# Editing a minibinder against a bacterial lipoprotein with a Yx(FWY)xxD motif

Target sequence: MNWKLALNGAVAGAALLVAACGSYGTSAYGTSASPSSNGRYPGVTSSTAGTPAPPATATVSLRNTPLGQILVDGSGRTLYLFEADKANISNCYGDCASVWPPLIASSTPTGGGGINQSLLTTTTRKDGSLEVVYNGHPLYYFVSDKQAGDTTGQAISSFGADWYVISATGSKVDKG

Starting binder: DDEEKERRNRILILIIFILVDIFVRIRDFMYENREFFEENPRVKSFFERILRIIAKIIRKIAQQL

The two are predicted to dock like this:
């Protein structure tokens, strides 16, 4: 295949995926002709009978990076704290949550090796969803972190406060 | 003013999502055609540089929010 044609196809596909992004995280799927064909989307309850269960339990682990050992999710995706969040209260909504999506759990989160399980809790967001909290810090992703170990959100000032990766002890890592 | 800032922020967020989508599509394209890119390291390096530039632009835009 001519890679120039494949490159052009990738650009055209980008436009189509933007339209499909509107259904991201809002549907589940099934193998039947019933409404249970909601698809497999992160952040949506898709535990319909006969479908593969999505990850229902939020997992928090540690990953070695140039910033030290930092909190990541079960896929190795970097987690951040938002300095505007005080006392276990999540303050990132709307546009903020579009850029910094919260880590949502359906039940008690679990910690991998090195995680202090007693520091893992949840807080209820305004919409009733449960956000994972570590050492009093609600946890978020950054939209541009697309591979395990990405930390491109580190030390960004955005939405009125700073964002930092989190150490094993639950403190911000302020290594700019 | 506040209304102008809100319009600017919505435009910037839209740009971020477009850039993220482009980033993901380029990365997925490179994975789907990984044999070609491994056989052509100069082309692979060029695309990797494009991905790094996109990520840097997203970071700079996010800092304006």
């Amino acid at each position: 295949m001519n890679w120039k044609l494949a490159l052009n196809g990738a650009v055209a596909g980008a436009a189509l995926l933007v339209a499909a992004c509107g259904s991201y995280g809002t549907s589940a799927y099934g193998t039947s002709a019933s409404p249970s064909s909601n698809g497999r989307y992160p952040g949506v309850t898709s535990s319909t009978a006969g479908t593969p269960a999505p990850p229902a339990t939020a997992t928090v682990s540690l990953r070695n990076t140039p910033l030290g050992q930092i909190l990541v999710d079960g896929s190795g995706r970097t987690l951040y704290l938002f300095e505007a969040d005080k006392a276990n209260i999540s303050n990132c909504y709307g546009d903020c949550a579009s850029v910094w999506p919260p880590l949502i759990a359906s039940s008690t989160p679990t910690g991998g090796g090195g995680i202090n399980q007693s520091l893992l809790t949840t807080t209820t967001r305004k919409d009733g969803s449960l956000e994972v909290v570590y050492n009093g810090h609600p946890l978020y992703y950054f939209v541009s972190d697309k591979q395990a170990g990405d930390t491109t959100g580190q030390a960004i000032s955005s939405f009125g406060a700073d964002w930092y990766v989190i150490s094993a002890t639950g403190s911000k890592v302020d290594k700019g | 003013d506040d209304e102008e800032k809100e319009r600017r922020n919505r435009i910037l967020i839209l740009i971020i999502f477009i850039l993220v989508d482009i980033f993901v599509r380029i990365r997925d394209f490179m994975y789907e055609n990984r044999e070609f890119f491994e056989e052509n390291p100069r082309v692979k390096s060029f695309f990797e540089r494009i991905l790094r530039i996109i990520a840097k632009i997203i970071r700079k835009i996010a800092q304006q929010l």

All structures and outcomes here are computational predictions, untested by experiment.

## 1. What do Phe36Trp and Arg59Ala do to the binder?

They make it a poorer predicted binder, with no reliable placement on the target. Phe36, in helix 1, only grazes target Trp3. Arg59, in helix 2, hydrogen-bonds to the backbone of target Thr152 and Gln154 and rests against Ile156. Alanine cannot make those side-chain bonds, a plausible cost, though either edit could be responsible.

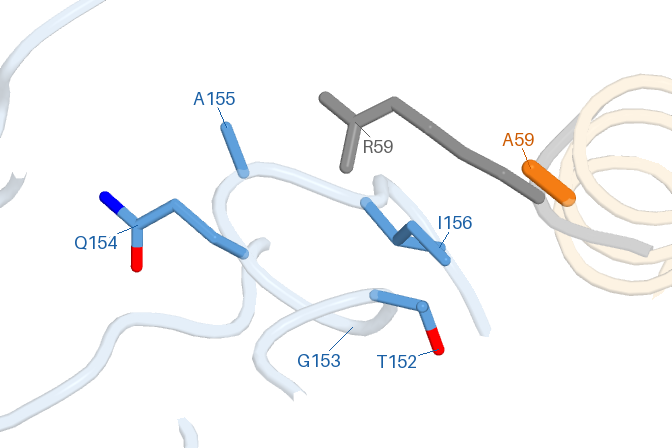
Arg59Ala beside target Thr152 to Ile156, with the old side chain gray, the new one orange and target residues blue. Dashes in these pictures mark polar contacts in a single prediction; the discussion ignores those that don't recur across predictions.

## 2. How does Ile13Leu fare in helix 1?

This mutant is a poorer predicted binder, and its position is uncertain. Ile13 sits against Asp95 and Val99 in a target helix. Leucine is just as hydrophobic but branches farther from the backbone, so shape may matter here.

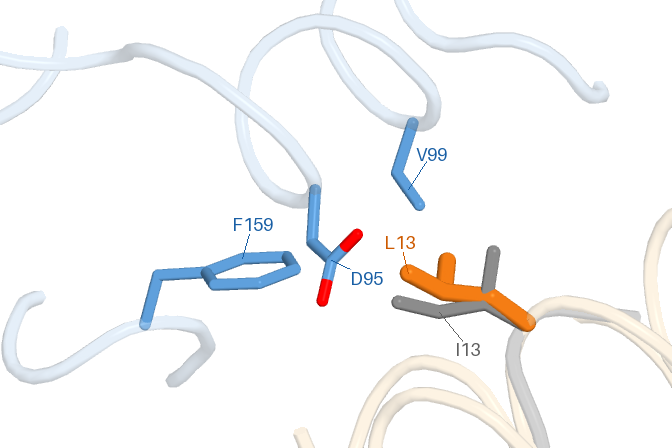
Ile13Leu, overlaid on the earlier pose, with target Asp95, Val99 and Phe159.

## 3. What happens with Arg10Ala, a turn earlier?

The result is a poorer predicted binder with no settled pose. Arg10 only brushes target Asp95, so contacts explain little, although opposite charges can attract at a distance.

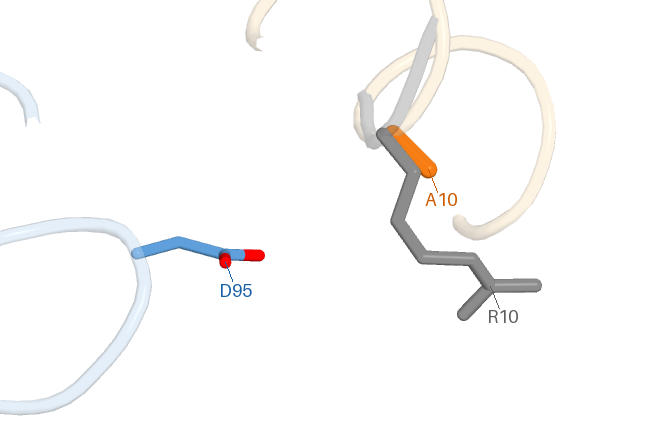
Arg10Ala, overlaid on the earlier pose, with target Asp95.

## 4. What about Phe36Met with Leu65Glu?

The pair gives a poorer predicted binder that cannot be placed reliably. Phe36 is peripheral, but the binder's terminal Leu65 lies against target Phe159, and their backbones share a hydrogen bond. A carboxylate may suit that aromatic neighbor badly, though the edits are not tested separately.

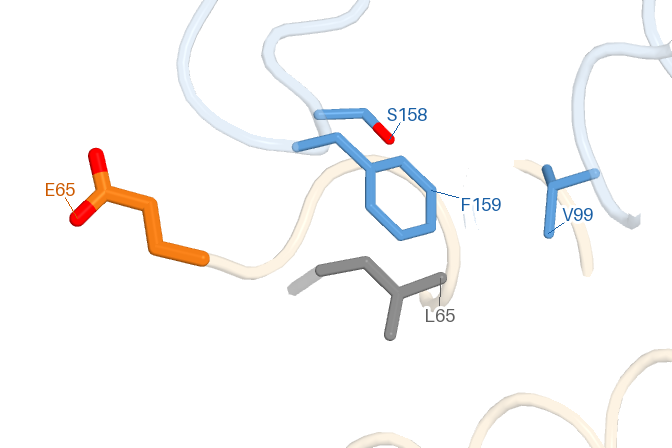
Leu65Glu, overlaid on the earlier pose, with target Val99, Ser158 and Phe159.

## 5. What follows from Ile13Tyr and Gln63Leu?

A poorer predicted binder follows, its docking unresolved. Tyrosine puts a bulky ring where Ile13 meets target Asp95 and Val99. Leucine removes the amide of Gln63, which leans on target Ile156 from helix 2. Either could disturb the fit.

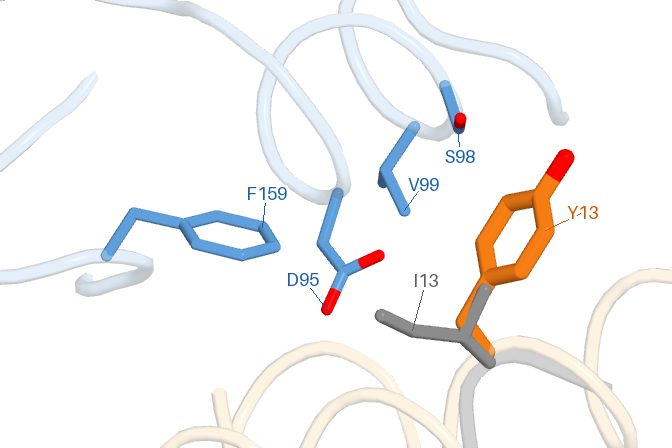
Ile13Tyr, overlaid on the earlier pose, with target Asp95, Ser98, Val99 and Phe159.

## 6. How does the binder respond to Arg27Tyr?

It becomes a poorer predicted binder, without a dependable pose. From helix 1, Arg27 hydrogen-bonds to the backbone of target Lys146. A stiff, uncharged ring may be ill suited to this polar loop.

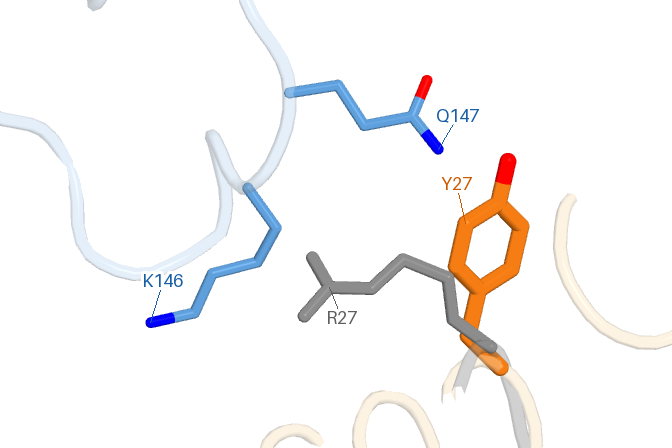
Arg27Tyr, overlaid on the earlier pose, with target Lys146 and Gln147.

## 7. What do Ile58Leu and Arg59Glu do in helix 2?

Together they yield a poorer predicted binder of uncertain placement. Ile58 rests on target Ser144, and leucine alters its branching. Glutamate cannot donate the hydrogen bonds that Arg59 offers the target backbone, a likely but unisolated cause.

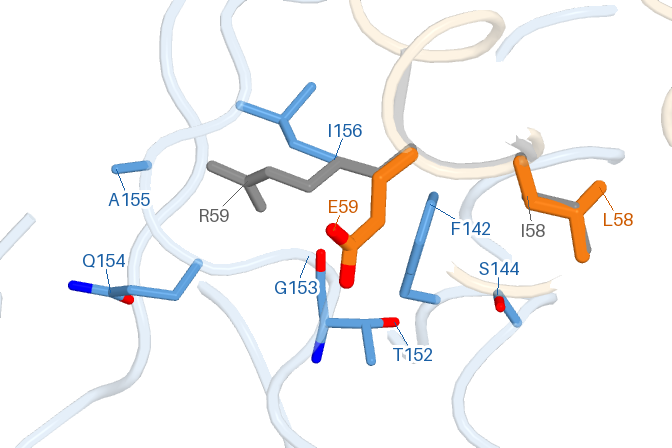
Arg59Glu and Ile58Leu, overlaid on the earlier pose, with target Phe142, Ser144 and Thr152 to Ile156.

## 8. Where does Ile13Lys lead?

It leads to a poorer predicted binder with no trustworthy pose. Lysine might in principle pair with target Asp95, but it gives up compact hydrophobic packing against target Val99. With the leucine and tyrosine mutants, this suggests a preference for isoleucine's particular shape.

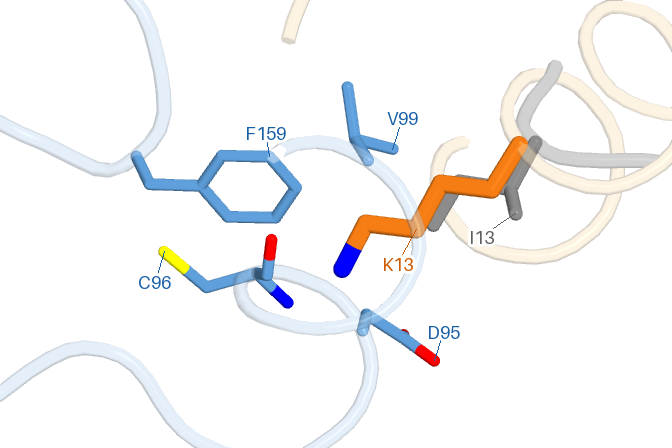
Ile13Lys, overlaid on the earlier pose, with target Asp95, Cys96, Val99 and Phe159.

## 9. What is the effect of Gln63Asn?

This mutant is a better predicted binder and becomes the parent sequence. Asn63 keeps glutamine's contact with target Ile156 and adds a hydrogen bond to the backbone of Ser157. One methylene shorter, it probably holds its amide at a more suitable distance from that strand. As the binder shifts, its Arg27 gains a hydrogen bond to target Gln147, while its Ala62 loses a backbone bond to target Ser158.

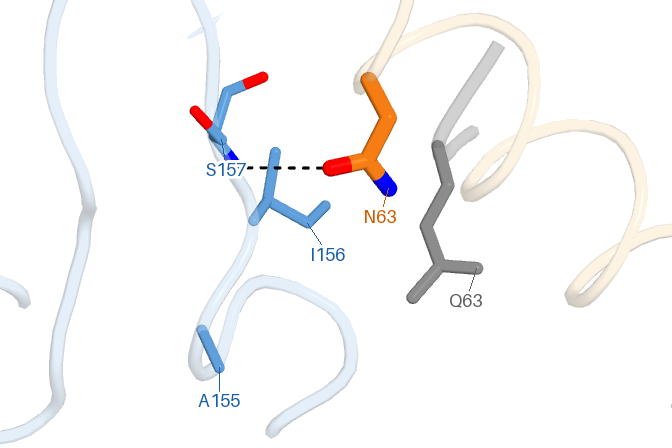
Gln63Asn with target Ala155, Ile156 and Ser157.

## 10. How do Glu39Gln and Arg59Phe compare with the new parent?

They make a far poorer predicted binder, with no clear docking. Glu39, in helix 1, has no consistent target partner. Phenylalanine cannot reproduce Arg59's hydrogen bonds to the target backbone, making it the likelier cause, though both changed at once.

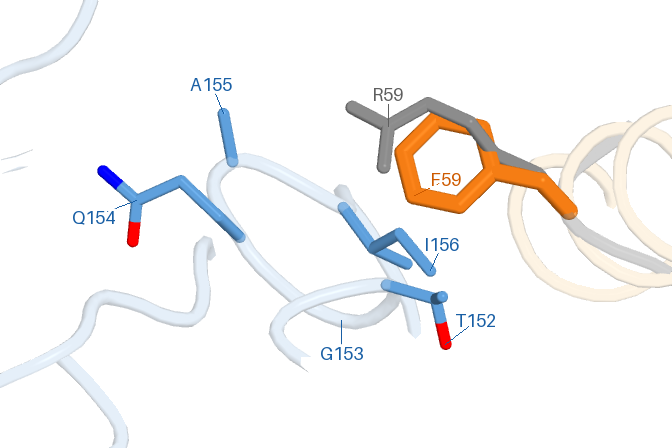
Arg59Phe, overlaid on the earlier pose, with target Thr152 to Ile156.

## 11. What comes of Arg27Asp with Ala55Gln?

A far better predicted binder emerges, and both edits enter the parent sequence. Arg27 had contacted target Gln147 and formed a salt bridge with Asp150. In a shifted pose, Asp27 still hydrogen-bonds to Gln147 but pairs with target Arg40.

In helix 2, Ala55 had no regular partner. The longer, polar Gln55 hydrogen-bonds to target Asp150 and the Ser144 backbone, and lies against Thr152. Binder Phe23 also gains packing on target Lys146 and Gln147, while binder Val20 moves from target Ser144 and Lys146 to Val143. Target Asp150 thus keeps a partner as Arg40 gains one, so the edits may be complementary, but their shares are unknown.

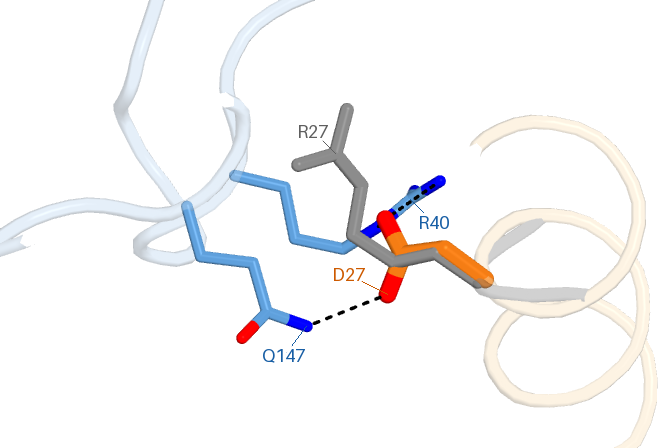
Arg27Asp with target Arg40 and Gln147, the old binder overlaid on the new pose.

## 12. What does Arg59Leu do on its own?

It produces a far poorer predicted binder. Leucine touches target Phe142 and Thr152, but arginine's backbone bonds to Thr152 and Gln154 disappear, along with its packing on Ile156. The pose moves, and binder Asp27 loses its bond to target Gln147. This single edit suggests that hydrophobic contact cannot replace arginine's hydrogen-bond donors, consistent with the alanine, glutamate and phenylalanine mutants.

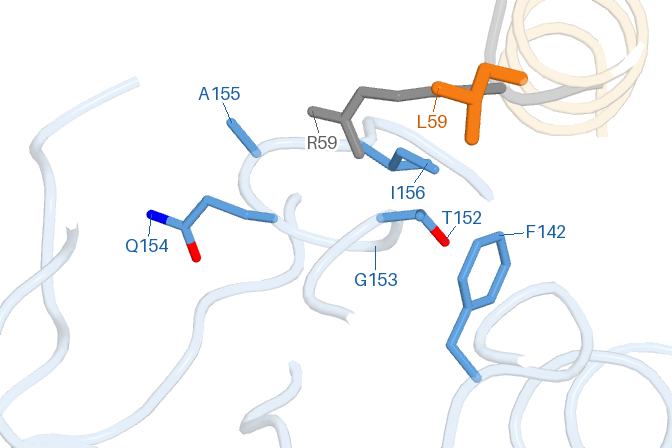
Arg59Leu with target Phe142 and Thr152 to Ile156.

## 13. How does Phe23Met play out in helix 1?

The mutant is a poorer predicted binder. Phenylalanine spans target Lys146 and Gln147, whereas methionine reaches only Lys146. The binder shifts, and its Tyr31 loses packing on target Arg40. A broad ring probably covers this loop better than a flexible chain.

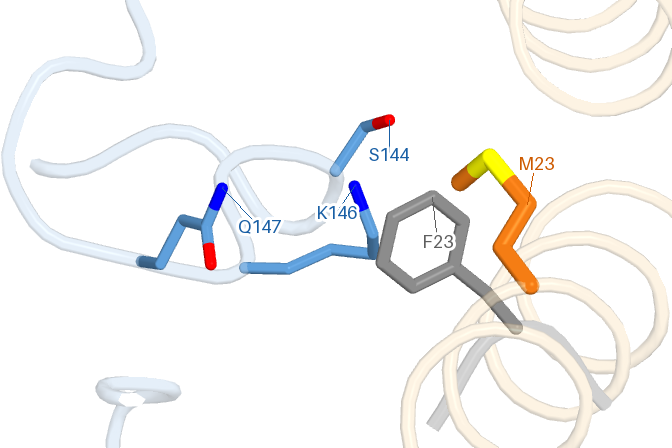
Phe23Met with target Ser144, Lys146 and Gln147.

## 14. And what of Arg25Met with Tyr31Gln?

This is about as good a predicted binder as the parent sequence, which stays. Both sites are in helix 1. Arg25 skims target Leu16, and methionine skims target Cys21. Gln31 keeps contact with target Asn38 but lacks tyrosine's hydrogen bond to it and packing on Arg40. Those contacts appear dispensable, unless the edits offset each other.

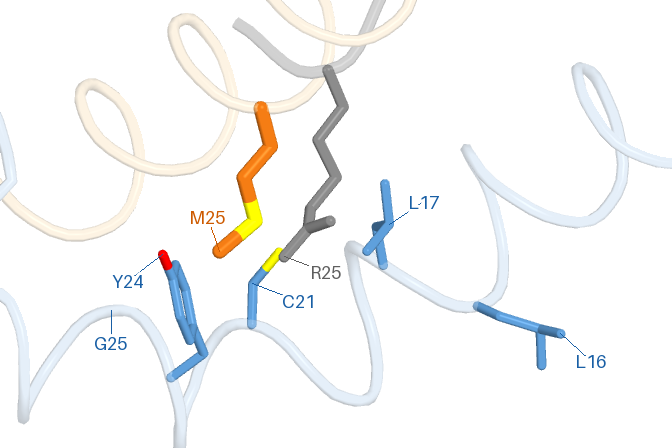
Arg25Met with target Leu16, Leu17, Cys21, Tyr24 and Gly25.

## 15. What does Arg25Ile do alone?

It leaves an essentially equivalent predicted binder, and the parent sequence is retained. The pose shifts, and arginine's faint contact with target Leu16 gives way to no lasting contact. Position 25 seems to contribute little.

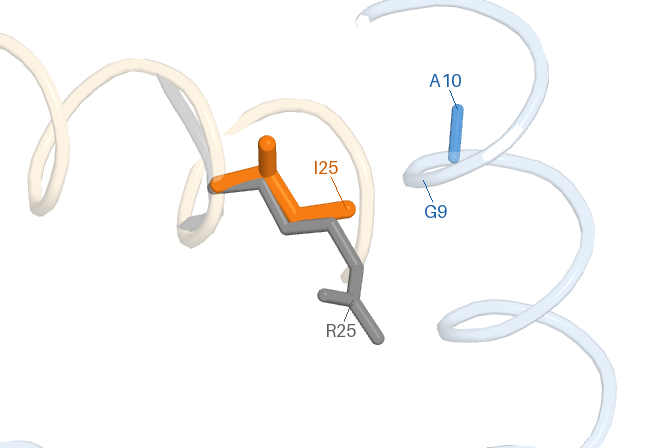
Arg25Ile with target Gly9 and Ala10, the old binder overlaid on the new pose.

## 16. What happens when Asp27Glu accompanies Arg52Lys?

Although both charges are preserved, this is a far poorer predicted binder. Glu27 keeps the hydrogen bond to target Gln147 but loses the salt bridge to Arg40. In helix 2, Arg52 had hydrogen-bonded to target Gln147 and paired with Asp150, and lysine does neither. Geometry seems to matter as well as charge, at one site or both.

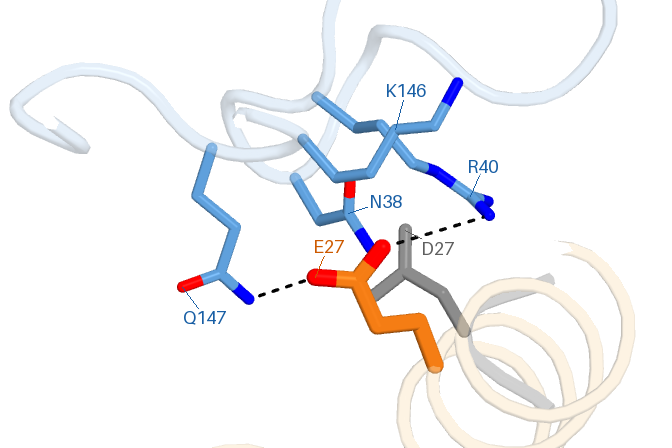
Asp27Glu with target Asn38, Arg40, Lys146 and Gln147.

## 17. How does Asp27Asn compare?

It is a much poorer predicted binder. Asparagine is nearly aspartate's size and still hydrogen-bonds to target Gln147, but cannot form the salt bridge with Arg40. In the shifted pose, binder Asp28 and Tyr31 also lose their contacts with Arg40, and binder Arg52 its bond to Gln147. The short carboxylate probably anchors this whole network.

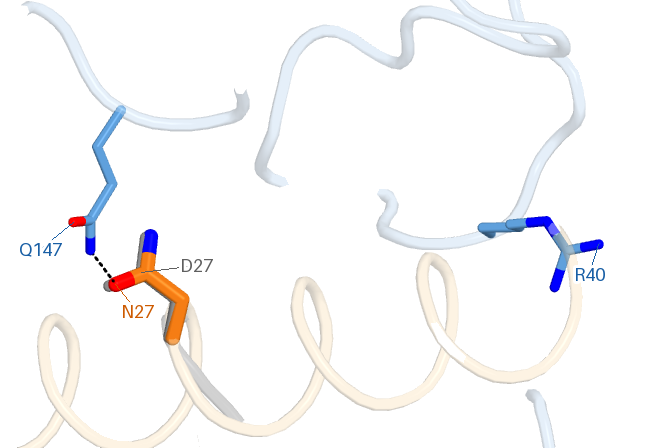
Asp27Asn with target Arg40 and Gln147.

## 18. What do Arg52Gln and Leu65Ile bring?

They give a poorer predicted binder. Ile65 keeps leucine's packing on target Phe159 and adds a backbone hydrogen bond to it. Neutral Gln52, however, loses arginine's links to target Gln147 and Asp150, and as the pose shifts, binder Gln55 lets go of the target's Ser144 backbone. Losing Arg52 is the likelier cause, though it is not isolated.

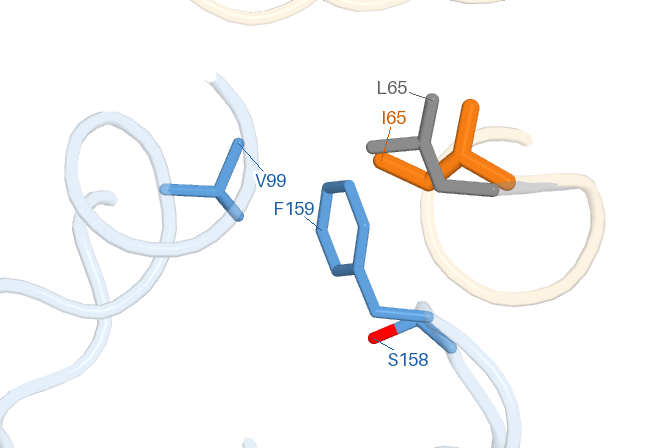
Leu65Ile with target Val99, Ser158 and Phe159.

## What does this target want from a binder?

The best design is mutant 11, carrying Arg27Asp, Ala55Gln and Gln63Asn. It is a far better predicted binder than the start, with a confidently modelled interface.

Final binder: DDEEKERRNRILILIIFILVDIFVRIDDFMYENREFFEENPRVKSFFERILRIIQKIIRKIANQL

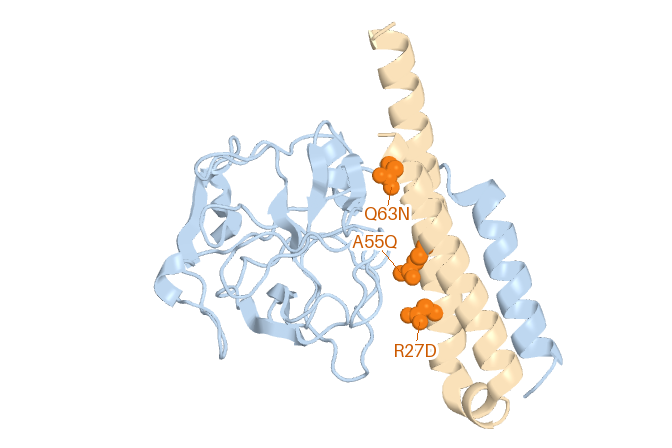
The final complex, with the target pale blue, the binder pale orange and side chains that differ from the start as orange spheres.

The predictions favor precisely placed polar groups. In helix 1, that means a short acid at 27, which joins binder Asp28 in pairing with target Arg40. In helix 2, it means arginine at 59 for the backbone of target Thr152 and Gln154, and a short amide at 63 for that of Ser157. Arg52 and Gln55 both engage target Asp150, though they were only changed alongside other edits.

For packing, the predictions favor isoleucine at 13 against target Asp95 and Val99, and an aromatic ring at 23 across target Lys146 and Gln147. The modelled interface also uses the binder's hydrophobic Phe17, Val20, Val24, Ile58, Ala62 and Leu65. Binder position 25, and perhaps 31, tolerates change.

The predictions argue against replacing Arg59, neutralizing Asp27, stripping the binder of Arg10 or Arg52, and assuming that a similar side chain will fit the same way.